Engineer: The target is a HEPN domain-containing protein from Halocatena, possibly just one domain of it: MDVCMPDSPSPPDPVIELELAYDALNEADVLRKQGGDRGAISRLYYACFHAAQAVLYDRGFDPQTHGTAIRWFGQEVVVPGDASEAAGSFFNEMYDLRTEADYKPPPTANVEALYVRTEVFIDDMAALLGADADTGEE
The starting antibody Fv, with heavy (H:) and light (L:) chains each numbered sequentially, is: VH: EVQLVESGGGLVQPGGSLRLSCAASGFTSTIYFDTWVRQAPGKGLEWVSVIYFNGRTYYADSVKGRFTISRHNSKNTLFLQMNSLRAEDTAVYYCARTDIRKGATVWGQGTTVTVSS VL: DIQMTQSPSSLSASVGDRVTITCRASQSIGTLLNWYQQKPGKAPKLLIFAATRLQTGAPSRFSGSGSGTDFTLTISSLQPEDFATYYCQQTSSGSPRTFGQGTKLEIK

Analyst: All structures and outcomes here come from a prediction model, with nothing measured in an assay.

Engineer: What does L:Ser93Tyr do in CDR-L3?

Analyst: It ranks far worse. The serine hydrogen-bonds to target Glu19 and rests against Leu20. Tyrosine packs against Ile16 and Leu20 but loses that bond, so extra nonpolar contact seems a poor exchange here.

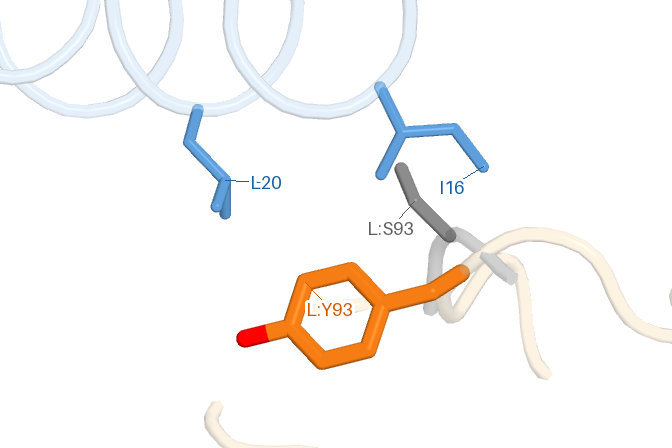
L:Ser93Tyr near target Ile16 and Leu20, with the old side chain gray, the new one orange and target residues blue. Each close-up shows one of several predicted models, with close polar atoms joined by dashes; the text counts only contacts that most of the models share.

Engineer: What about L:Thr31Asp with L:Gly94Leu?

Analyst: The pair is predicted to be deleterious. Both original residues only graze the target. L:Leu94 now packs against target Asp13 and Ile16, but L:Asp31, in CDR-L1, lies near the acidic Asp23 and Glu27. The pose shifts and H:Tyr52 loses its hydrogen bond to Glu19. Charge repulsion is plausible, though either change could be responsible.

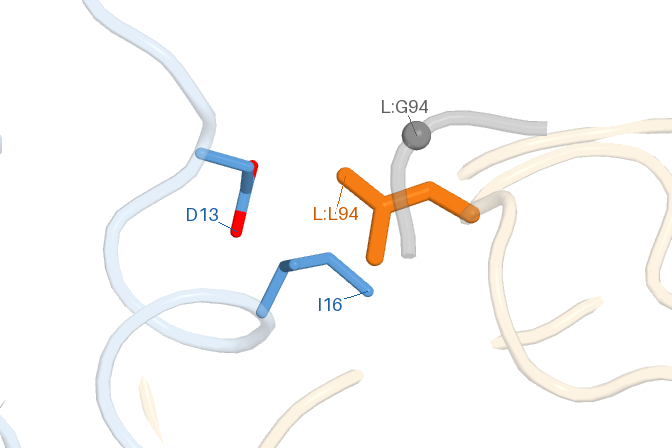
L:Gly94Leu beside target Asp13 and Ile16.

Engineer: And H:Tyr52Asp, in CDR-H2?

Analyst: The calculation strongly disfavors it. Tyrosine lies against target Val15 and hydrogen-bonds to Glu19, whereas aspartate keeps only the Val15 contact. The binder moves, and H:Tyr58 loses its bond to target Asp13. A short acid probably cannot replace a ring that reaches a glutamate.

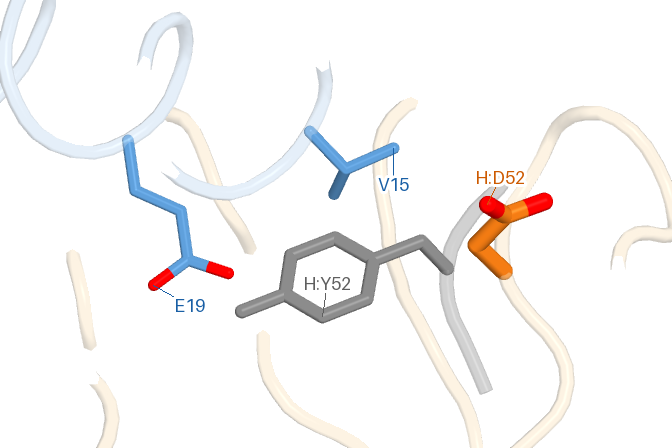
H:Tyr52Asp with target Val15 and Glu19.

Engineer: How does H:Tyr52His fare with H:Tyr58Leu?

Analyst: That candidate ranks worse. Histidine touches target Val15 but drops the Glu19 bond. H:Tyr58 hydrogen-bonds to Asp13 and packs against it and Ile16, while leucine makes no lasting contact. New light-chain hydrogen bonds in the shifted pose apparently do not make up for both tyrosines.

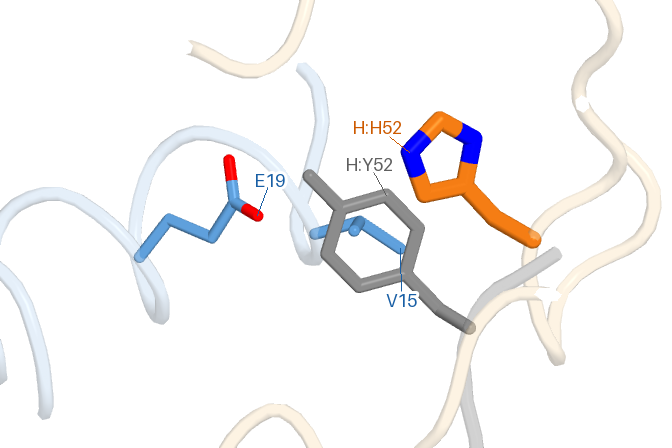
H:Tyr52His with target Val15 and Glu19.

Engineer: What happens with H:Tyr52Ile?

Analyst: By the model, it is much less likely to bind. The complex cannot be placed reliably, so there are no new contacts to read. Isoleucine lacks tyrosine's ring and hydroxyl, which suggests that hydrophobicity alone is insufficient beside target Val15 and Glu19.

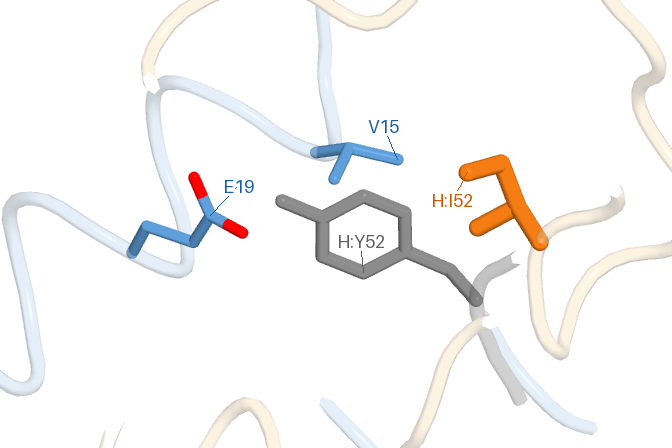
H:Tyr52Ile with target Val15 and Glu19.

Engineer: What about H:Tyr52Trp, L:Gly30Tyr and L:Gly94Ala?

Analyst: Together they are predicted to be beneficial, and this becomes the parent sequence. Tryptophan packs against both target Val15 and Glu19, so a large ring may matter more than the hydrogen bond. In CDR-L1, where glycine had no stable contact, L:Tyr30 lies along the target loop at Asp7, Ser8 and Pro9 and bonds to the Ser8 backbone. L:Ala94 brushes Asp13, Val15 and Ile16. No single change can take the credit.

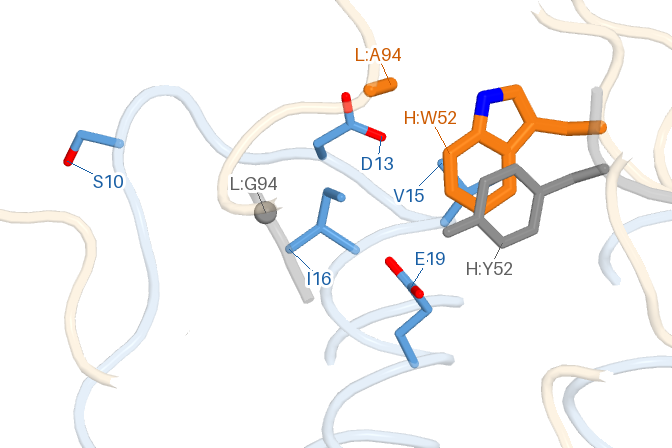
H:Tyr52Trp and L:Gly94Ala near target Ser10, Asp13, Val15, Ile16 and Glu19.

Engineer: And H:Phe53Met, H:Asn54Gln and L:Ser93Arg?

Analyst: The set ranks worse than the new parent sequence. In CDR-H2, phenylalanine covers target Leu18, Leu129 and Gly130, and methionine gives up Leu129, which H:Gln54 takes over. L:Arg93 bonds to the Ser10 backbone, but H:Arg101 loses its backbone hydrogen bond to target Asn26. Losing that bond or the ring could explain the decline.

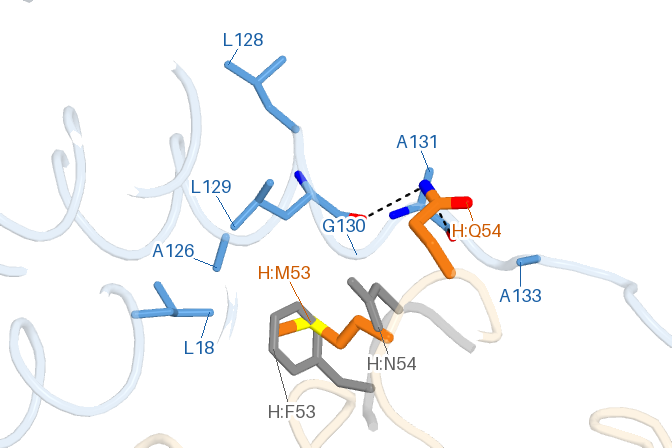
H:Phe53Met and H:Asn54Gln near target Leu18, Leu129 and Gly130.

Engineer: How do H:Tyr58Arg, H:Ile100Leu and L:Ser92Leu do?

Analyst: They are predicted to be strongly deleterious. H:Arg58 turns a glancing contact with target Asp13 into a salt bridge, H:Leu100 in CDR-H3 retains Glu19 and Tyr22, and L:Leu92 only skims Ile16. Meanwhile H:Trp52 loses its packing against Glu19, and L:Tyr30 against Asp7 and Ser8. The salt bridge may not repay those losses.

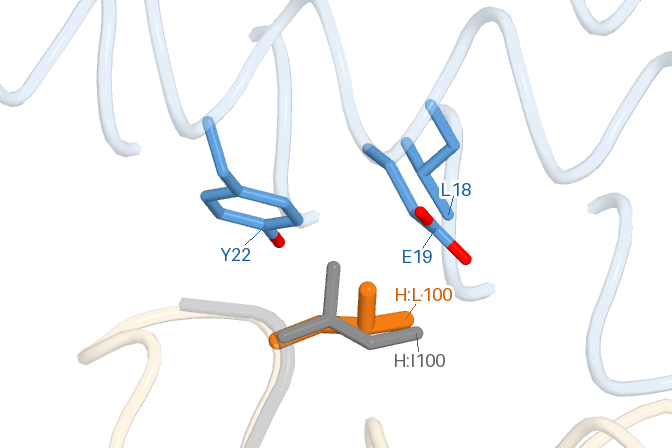
H:Ile100Leu with target Leu18, Glu19 and Tyr22.

Engineer: What does H:Asn54Met do?

Analyst: The calculation favors it, and it joins the parent sequence. Asparagine only brushes target Val15, Leu129 and their neighbors, whereas methionine packs against both. A flexible nonpolar side chain likely suits these hydrophobic helix residues. H:Phe53 trades Leu129 for Ala126, while H:Arg56 gains Pro14 and H:Tyr58 gains Val15.

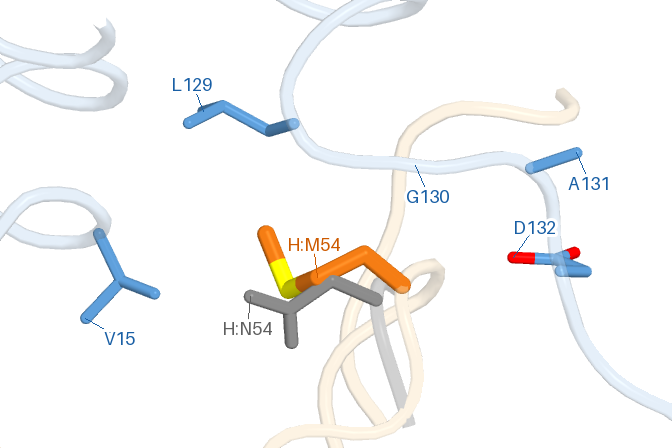
H:Asn54Met near target Val15, Leu129 and Gly130.

Engineer: What about H:Ile31Tyr with H:Arg101Tyr?

Analyst: That ranks far worse, and the model finds no dependable arrangement. In the parent sequence, H:Ile31 in CDR-H1 and H:Arg101 in CDR-H3 both pack against target Tyr22, and the arginine forms salt bridges with Glu119 and Asp123. Lost charge pairing or crowding by the rings could be the cause.

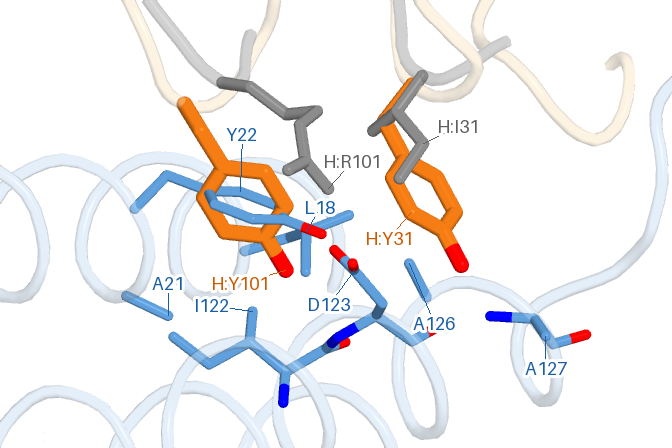
H:Arg101Tyr and H:Ile31Tyr, laid onto the earlier pose, near target Tyr22, Asp123 and Ala126.

Engineer: And H:Ile51Asp, H:Lys102Tyr and L:Leu32Phe?

Analyst: This candidate is far less likely to bind, by the model, and its placement is uncertain. Of the original residues, only L:Leu32 holds a contact, with target Leu20. Phenylalanine might crowd that spot, or aspartate might unsettle CDR-H2, but the contacts cannot tell us.

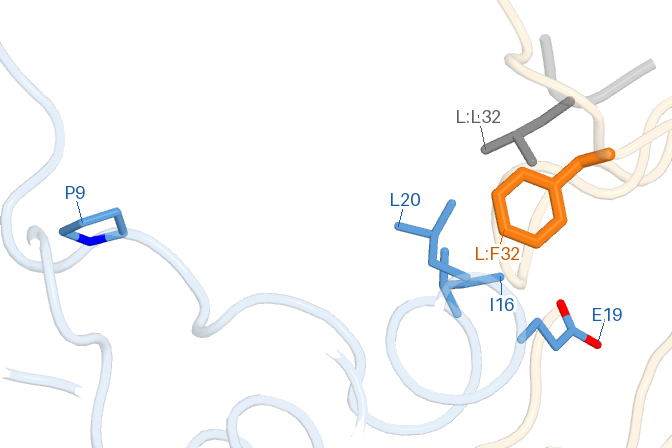
L:Leu32Phe near target Pro9, Ile16, Glu19 and Leu20.

Engineer: How does H:Lys102Tyr fare with L:Ser92Arg?

Analyst: The pair is disfavored by the calculation. H:102, in CDR-H3, has no persistent target contact either way. L:Arg92, in CDR-L3, packs against target Pro9, which serine only grazes. These contacts do not explain the decline.

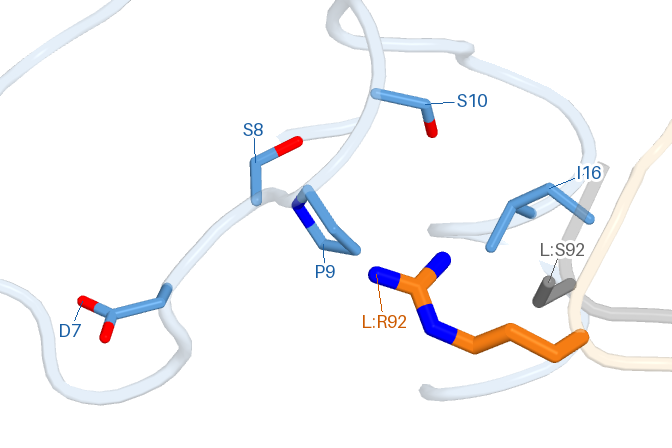
L:Ser92Arg beside target Asp7, Ser8, Pro9, Ser10 and Ile16.

Engineer: What happens with L:Ala94Tyr?

Analyst: It ranks far worse. Both side chains pack against target Ile16, but with tyrosine, L:Tyr30 loses Pro9 and H:Ile31 loses Tyr22. Taken with the earlier leucine candidate, this suggests that bulk here disturbs the fit.

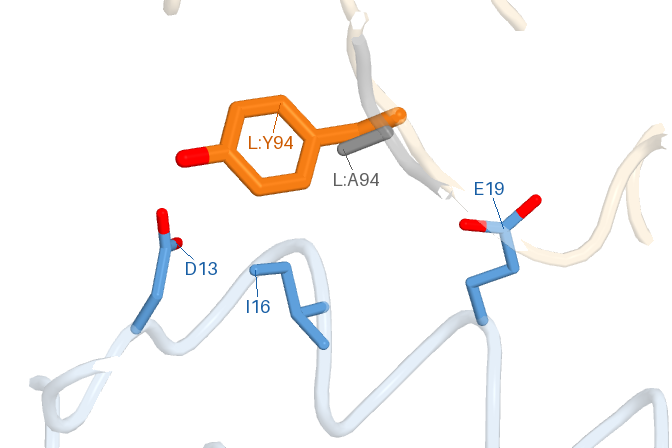
L:Ala94Tyr near target Asp13, Ile16 and Glu19.

Engineer: And H:Ile100Leu alone?

Analyst: It is predicted to be neutral, so the parent sequence stands. Leucine keeps target Tyr22 but lets go of Glu19, and L:Arg53 loses a hydrogen bond to the Asp23 backbone. Either isomer seems able to cover the tyrosine.

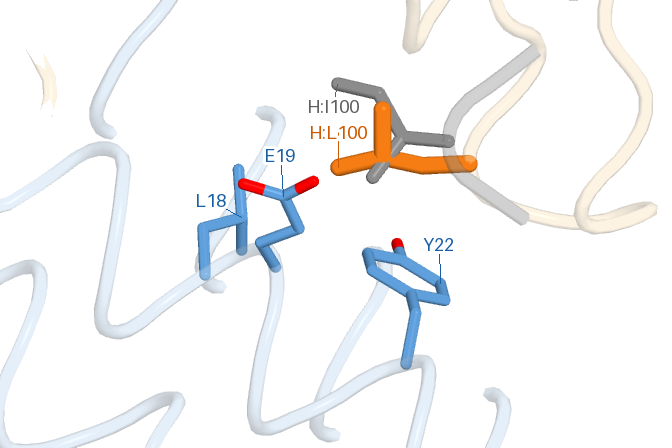
H:Ile100Leu with target Leu18, Glu19 and Tyr22.

Engineer: What does H:Ile31Ala do?

Analyst: It is predicted to be deleterious. Isoleucine packs against target Tyr22, while alanine only grazes Ala126. H:Ile100 trades Glu19 for Leu18, and H:Arg101 loses its backbone bond to Asn26. The smaller side chain may leave Tyr22 poorly covered in this pose.

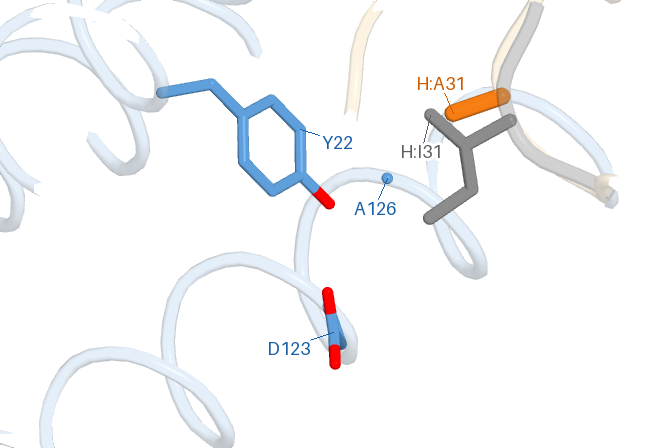
H:Ile31Ala near target Tyr22, Asp123 and Ala126.

Engineer: What about H:Ile31Ala with H:Ile100Leu?

Analyst: The combination ranks better and becomes the parent sequence. The pose shifts so that H:Ala31 reaches target Tyr22, as does H:Phe53. H:Leu100 keeps Tyr22 and adds a backbone hydrogen bond to Asn26. H:Met54 moves from Val15 to Ala126, H:Arg56 bonds to the Leu129 backbone, and L:Leu32 releases Leu20. Neither change helps alone, so together they probably allow a different seating around Tyr22.

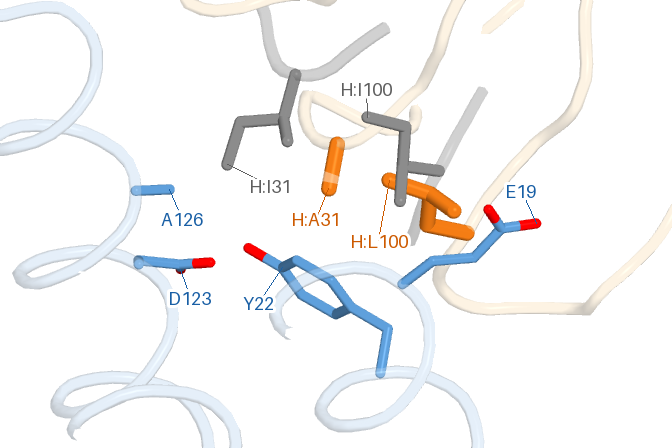
H:Ile100Leu and H:Ile31Ala near target Glu19, Tyr22, Asp123 and Ala126.

Engineer: Which design is best overall?

Analyst: That last one, carrying H:Ile31Ala, H:Tyr52Trp, H:Asn54Met, H:Ile100Leu, L:Gly30Tyr and L:Gly94Ala. It ranks far better than the start, and its predicted interface is confident. Its sequence is: VH: EVQLVESGGGLVQPGGSLRLSCAASGFTSTAYFDTWVRQAPGKGLEWVSVIWFMGRTYYADSVKGRFTISRHNSKNTLFLQMNSLRAEDTAVYYCARTDLRKGATVWGQGTTVTVSS VL: DIQMTQSPSSLSASVGDRVTITCRASQSIYTLLNWYQQKPGKAPKLLIFAATRLQTGAPSRFSGSGSGTDFTLTISSLQPEDFATYYCQQTSSASPRTFGQGTKLEIK

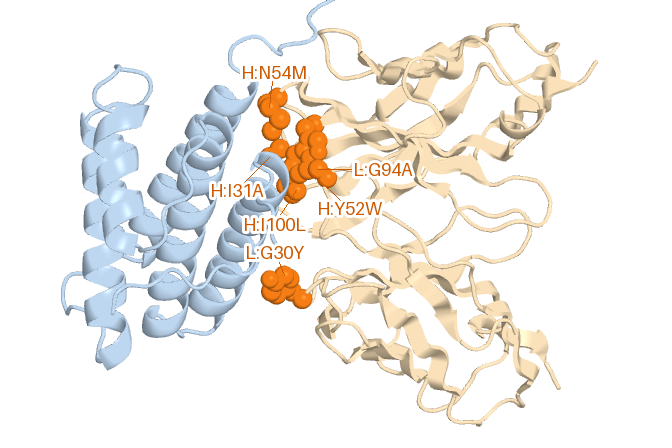
The whole final complex, with the target pale blue, the binder pale orange and side chains that differ from the start as orange spheres.

Engineer: What does this target want from a binder?

Analyst: The predictions favor nonpolar cover for its helices. That means a large aromatic at H:52 over target Val15, Leu18 and Glu19, phenylalanine at H:53 against Leu18 and Tyr22, and methionine at H:54 by Ala126 and Leu129. Around Tyr22, they favor H:Ala31 and H:Leu100 as a pair.

Polar partners surround that core in the best model. H:Arg101 pairs with target Glu119 and Asp123, H:Arg56 with Asp58, L:Arg53 with Asp23 and Glu27, and L:Arg97 with Glu19. H:Tyr58 hydrogen-bonds to Asp13, and L:Tyr30 rests on Ser8 and Pro9.

The predictions disfavor smaller residues at H:52, bulk at L:93 or L:94, and possibly acids facing Asp23 and Glu27. Candidates that add arginines also rank worse, though always alongside other changes, so positive charge alone appears no shortcut on this acidic surface.